# A helical minibinder on the TRAF4 MATH domain

The binder covers a patch of strands and loops on the MATH domain of mouse TNF receptor-associated factor 4 (TRAF4), where aromatic side chains lie among glycines and polar and charged residues. All structures and outcomes here are computational predictions, and none has been measured experimentally.

Target sequence: DGVLIWKIGSYGRRLQEAKAKPNLECFSPAFYTHKYGYKLQVSAFLNGNGSGEGTHLSIYIRVLPGAFDNLLEWPFARRVTFSLLDQSDPGLAKPQHVTETFHPDPNWKNFQKPGTWRGSLDESSLGFGYPKFISHQDIRKRNYVRDDAVFIRASV

Starting binder, 68 residues: GRPLTPEERVKRAGFLAEIRIFRRNYAAAQRAYRRNPSPEAYQTLITSQRDYGGEILMYRKFRREAAQ

Here is the predicted structure of the unmutated complex.
Amino acid sequence: DGVLIWKIGSYGRRLQEAKAKPNLECFSPAFYTHKYGYKLQVSAFLNGNGSGEGTHLSIYIRVLPGAFDNLLEWPFARRVTFSLLDQSDPGLAKPQHVTETFHPDPNWKNFQKPGTWRGSLDESSLGFGYPKFISHQDIRKRNYVRDDAVFIRASV
Amino acid sequence: GRPLTPEERVKRAGFLAEIRIFRRNYAAAQRAYRRNPSPEAYQTLITSQRDYGGEILMYRKFRREAAQ
């Protein structure tokens, strides 16, 4: 149904590893938008990437070569919503997820059909999203980390 | 939309200044990669594209919220 909920466990350790090793990226399981749909994968930099490095959680999504790509429209143009889930108990407080939504720009090479461009190293795999999705300071303001884990939701 | 407040005009200027910087960085990374497609140049290309695109997304969000 186009929704991935991705648990990243061992958050404290992984964050410390990401601080020690430049460009350390975590990858979600691959998922399909629907039966016969696009194959996608989410990634995150717990210690940030680019302009968010050292200060933010960065979140990206990319198109992978999928089994049904020849049946689909390209470039990939479905709206993408990322959320960092607030793990507060729903009976005690309303969750306040951090949510960002974007619509892919058809001019961006990130979302072109995988494997159709020869002068590049699979540009569809570059990933696109938010280098500054949420700051480390703001992560601490609510129960986004609980039991040493975070949950990132991607809806397509 | 309504006119932006003075505070919103400052934020707009900040977004546009950052977008200009990131666009230049991305264009430079594209040129560098075309001249010498190394793993290092590829990484710079990826990072600069993400920064440029990410700032555009944040600016569009700012404008939508300001237009309420």

At the start, the binder works mainly through helix 2. Its Y42 and I46 rest on target L126, its R50 and D51 meet target Y60 and S51 respectively, and its L57 lies against target F102, F128 and Y130. A turn further along, binder K61 pairs with target E100. Each round mutates the incumbent, the best design so far, and is judged against it.

## Helix 2 and the aromatic surface

Round 1 tries Q49I, in the middle of helix 2, and the predicted effect is neutral. The glutamine's hydrogen bond to target N110 gives way to nonpolar contact with target F128. The binder also shifts, and its Y42 gains hydrogen bonds to target S125 and the D122 backbone. Gains and losses may cancel, and the starting design stays.

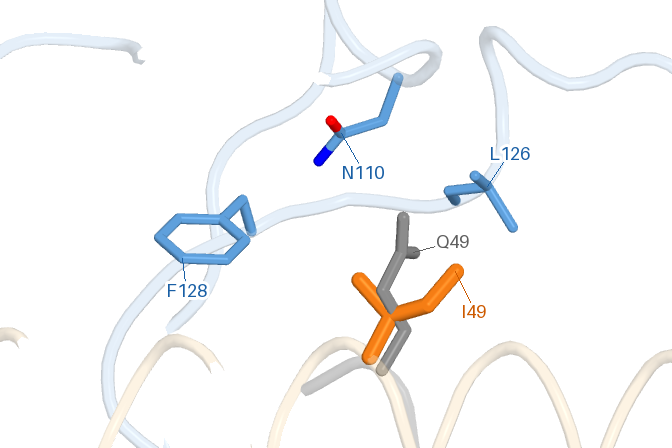
Q49I is shown with the old side chain in gray, the new one in orange, and target N110, L126 and F128 in blue. In every panel, a dashed line is a polar contact in that particular model; a bond that most other predictions lack is treated as absent in the text.

Round 2 puts Q49N at the same position, and the modelled interaction gets stronger. Asparagine, one methylene shorter, keeps the hydrogen bond to target N110 and also lies against target L126. Elsewhere, binder Y26 bonds to target E123 and binder I56 reaches target W108. The shorter amide seems to allow a closer fit without giving up its polar partner. Q49N is carried forward.

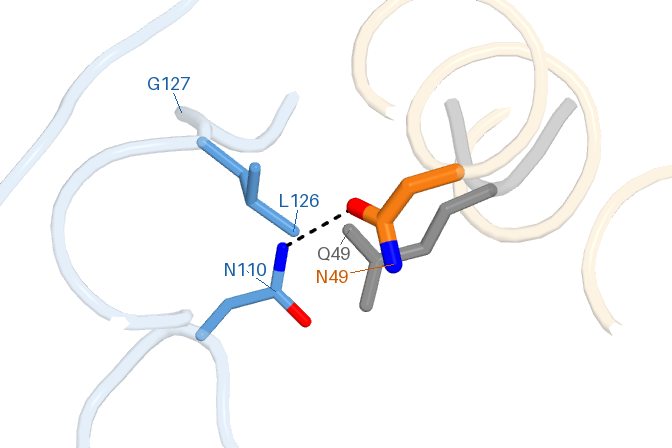
Q49N is shown beside target N110, L126 and G127.

Round 3 combines Q43S and M58F, and the design is about level by the score. Serine only grazes target N23, where glutamine makes fuller contact. Phenylalanine keeps the methionine's contact with target Y130 and extends to E100 and K132, while binder I56 leaves target W108. The exchange brings no net benefit, so neither mutation is kept.

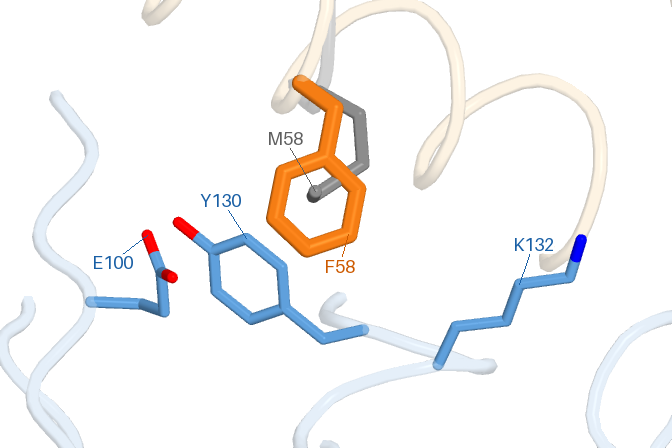
M58F is shown with target E100, Y130 and K132.

Round 4 pairs R50M with L57A, and this design is far less likely to bind, by the model. Methionine touches target E25, F45 and Y60, but cannot replace the arginine's salt bridge to E25 or its hydrogen bonds to target N49 and the L126 backbone. Alanine retains target F128 and Y130 but falls short of F102, W108 and G129. Either loss could be costly, and this round cannot separate them.

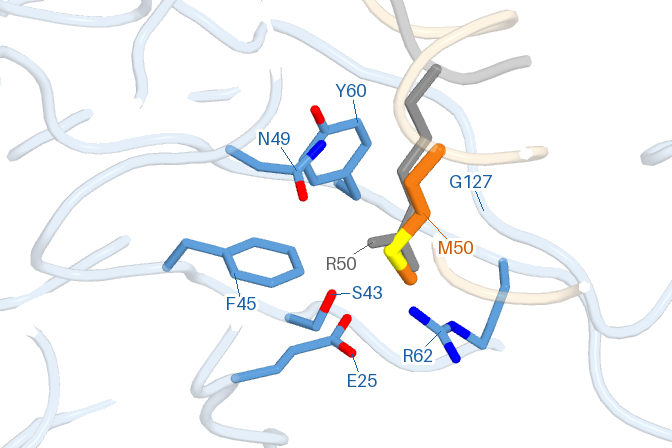
R50M is shown among target residues including E25, F45, N49 and Y60.

With N49F in round 5, the modelled interaction is essentially unchanged. The ring lies against target W108, N110, L126 and F128, but the hydrogen bond to N110 is gone. Broader packing probably just compensates for it, and the incumbent keeps its asparagine.

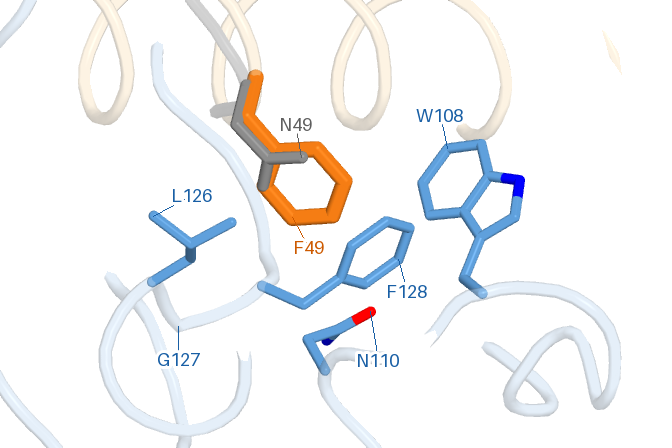
N49F is shown with target W108, N110, L126, G127 and F128.

Round 6 introduces L57W and K61H, with a strongly negative predicted effect. In the incumbent, the leucine nestles among target F102, W108, F128, G129 and Y130, and the lysine forms a salt bridge with target E100. The mutant cannot be placed reliably, so there are no new contacts to read. Crowding by tryptophan and loss of the lysine's charge are both plausible causes.

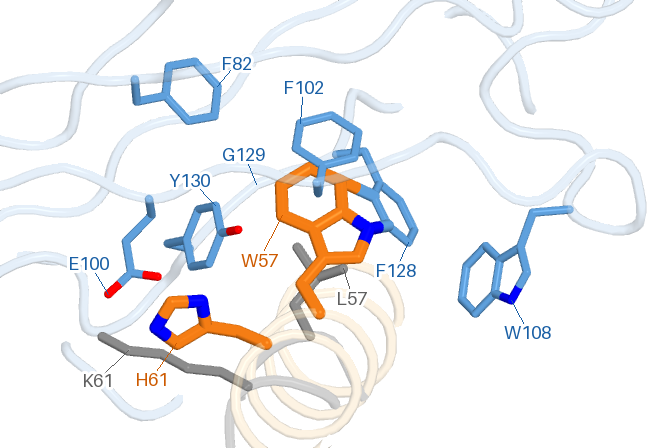
L57W and K61H are shown with target residues including E100, F102, F128 and Y130.

Round 7 tests N49Y with L57Y, and the result is far inferior by the score. The mutations replace both the amide that bonds to target N110 and the leucine in the target's aromatic cluster, and again no dependable bound arrangement emerges. This round and the previous one share a large ring at binder position 57, which suggests limited room there, although neither tests it alone.

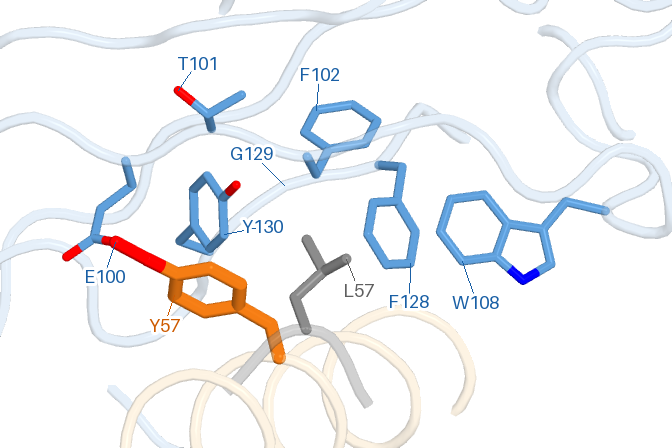
L57Y is shown with target residues including F102, W108, F128 and Y130.

## Helix 1 and the region around target L121

Round 8 moves to helix 1 with Q30Y, and the predicted effect is positive. The glutamine's hydrogen bond to target E123 is exchanged for packing against target L121. Binder Y33 also gains a hydrogen bond to the backbone of target S120, while binder I56 loses target W108. Covering a nonpolar loop residue is apparently worth more than the old polar contact, and Q30Y joins Q49N in the incumbent.

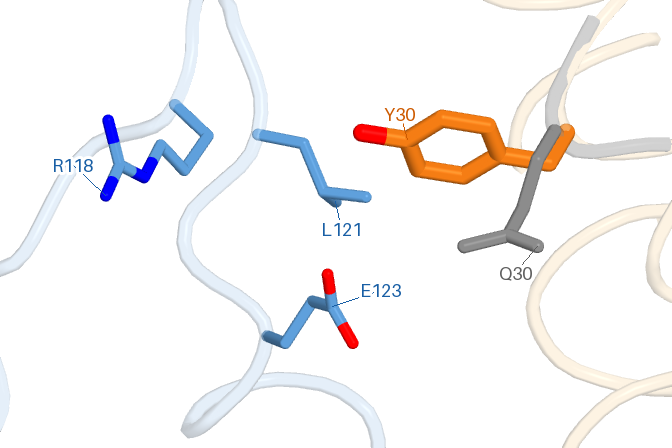
Q30Y is shown beside target R118, L121 and E123.

## Helix 2 near target N23, F45 and Y60

In round 9, I46W makes the modelled interaction much weaker. The isoleucine only brushes target L126, whereas tryptophan presses on target E25, F45, N49 and L126. Meanwhile binder N49 loses its contact with L126, and binder Y42 its hydrogen bond to target S125. The indole may be wedging its neighbours away from the loop, so a side chain that touches more can still fit worse.

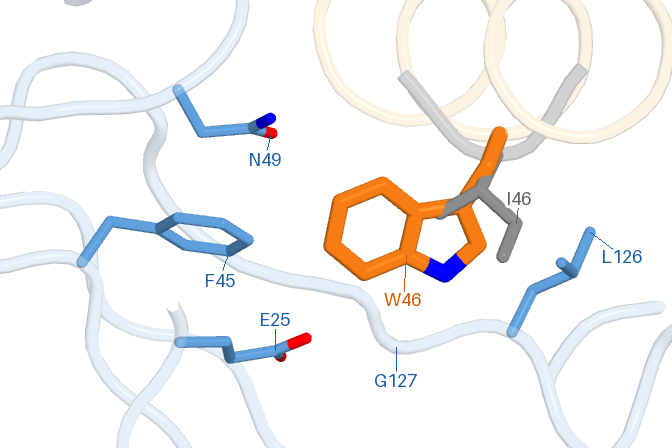
I46W is shown with target E25, F45, N49, L126 and G127.

Round 10 takes Q43S alone, and the design is about as likely to bind as the incumbent, by the model. Contact with target N23 fades as before. Elsewhere binder Y30 gains a hydrogen bond to target E123, and binder R60 loses its salt bridge to target D105. The N23 contact appears to matter little, and the glutamine stays.

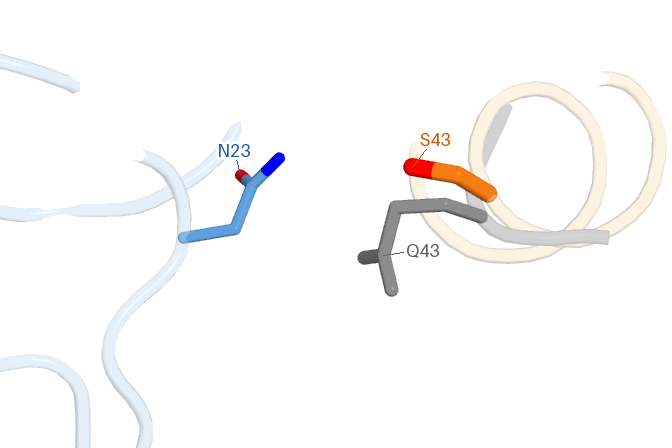
Q43S is shown next to target N23.

Round 11 combines Y42R and R50H, giving a design that is slightly superior by the score. At position 42, arginine gives up the tyrosine's packing on target L121 and its hydrogen bond to target S125, which it merely skims. At position 50, histidine loses the salt bridge to target E25 and the bond to the L126 backbone. It keeps target Y60, adds F45 and G127, and hydrogen-bonds to target N49, as binder T47 now does too.

The swap also removes a positive charge from beside target R62. Less repulsion and a snug ring could explain the small gain, but neither mutation is tested alone. Both are carried forward.

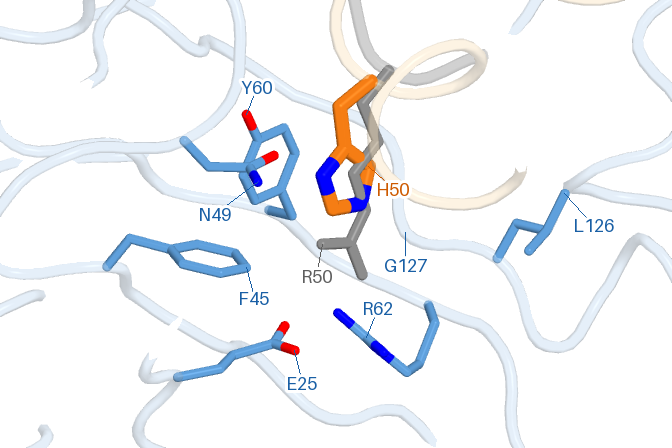
R50H is shown among target residues including E25, F45, N49, Y60 and R62.

## Helix 2 on and beside the aromatic cluster

Round 12 makes G53Y, and the predicted effect is negligible. Glycine scarcely reaches target F128 and G129, while tyrosine lies against target W108, N110 and F128. However, hydrogen bonds from binder Y26 to target E123 and from binder T47 to target N49 disappear, perhaps offsetting the new packing. The glycine remains.

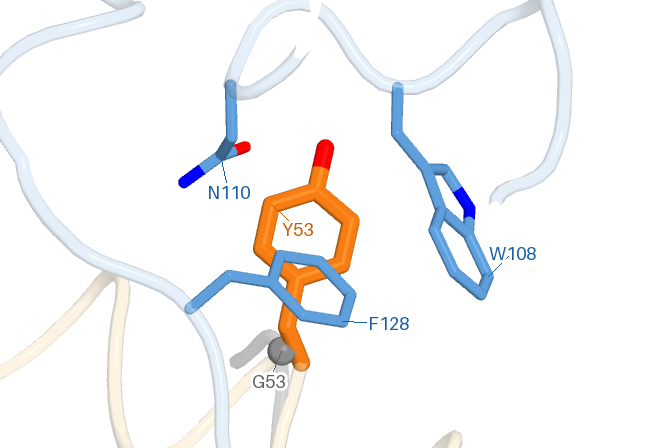
G53Y is shown with target W108, N110 and F128.

L57T, in round 13, leaves the design less likely to bind, by the model. Threonine still touches target F102, F128 and Y130, but no longer G129, and binder H50 slips off target G127. Its smaller size could be responsible, as could the cost of placing a hydroxyl among aromatic rings.

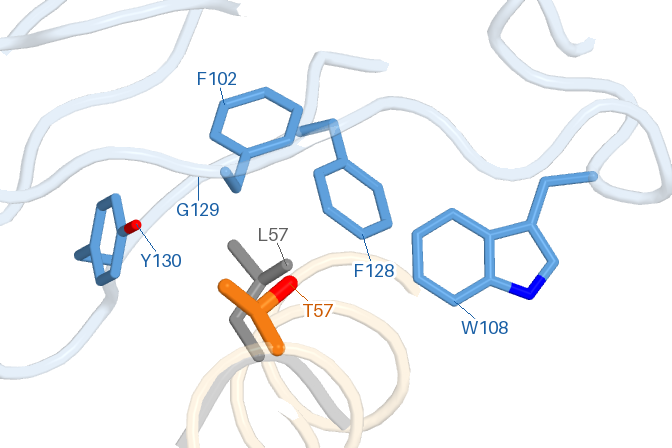
L57T is shown with target F102, W108, F128, G129 and Y130.

Round 14 tries S48H, and the design ties with the incumbent, or nearly so, by the score. Neither side chain makes lasting contact with the target. Binder N49 and R60 gain hydrogen bonds to the target backbone at G127 and H103 respectively, without evident benefit, and the serine is retained.

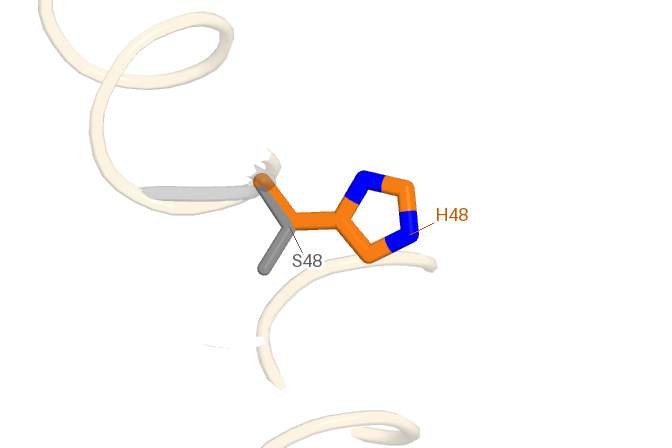
S48H is shown with no target residue near enough to draw.

Round 15 makes L57V, and the modelled interaction holds about steady. Valine keeps target F102, F128 and Y130, loses G129 and picks up W108. It is nearly the same size and shape as threonine, so the penalty in round 13 more probably comes from polarity than from shortening. The incumbent keeps its leucine.

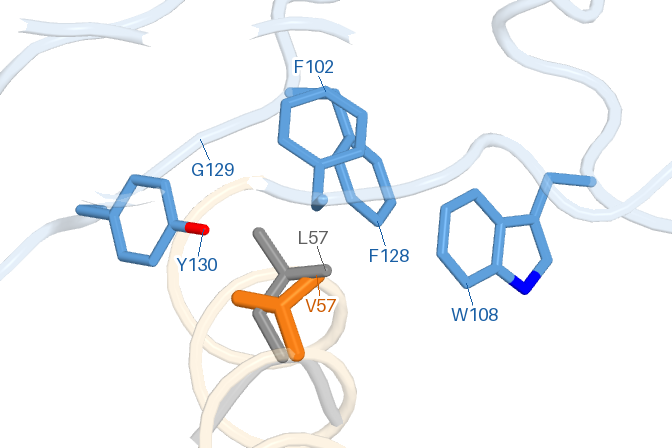
L57V is shown with target F102, W108, F128, G129 and Y130.

## The whole interface

The best design is the incumbent from round 11, carrying Q30Y, Y42R, Q49N and R50H. By the model it is far more likely to bind than the starting design, and its interface is predicted with confidence.

Final binder: GRPLTPEERVKRAGFLAEIRIFRRNYAAAYRAYRRNPSPEARQTLITSNHDYGGEILMYRKFRREAAQ

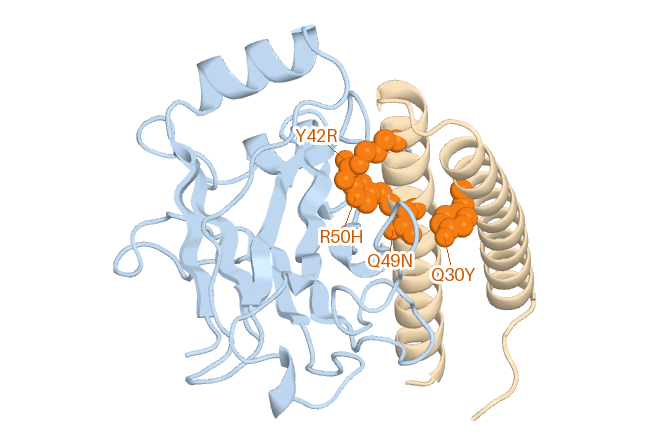
The final complex is shown with the target in pale blue, the binder in pale orange, and side chains that differ from the start as orange spheres.

The predictions favor a medium-sized aliphatic residue, leucine or valine, at binder position 57, facing target F102, F128 and Y130. At binder position 49 they favor asparagine, which both bonds to target N110 and touches L126, although phenylalanine does about as well. On helix 1, tyrosine at position 30 covers target L121. Histidine at position 50 fits against target F45 and Y60, with a slight advantage seen only together with Y42R.

Polar contacts frame this core: binder Y26 with target E123, binder D51 with target S51, and binder R60 and K61 with target D105 and E100. None of these is mutated alone, so their individual worth is uncertain. Binder positions 43, 48, 53 and 58 tolerate the substitutions tried.

The predictions disfavor tryptophan at binder position 46 and polar threonine at 57. Alanine and large aromatic rings at 57 also look best avoided, though that evidence comes only from paired mutations.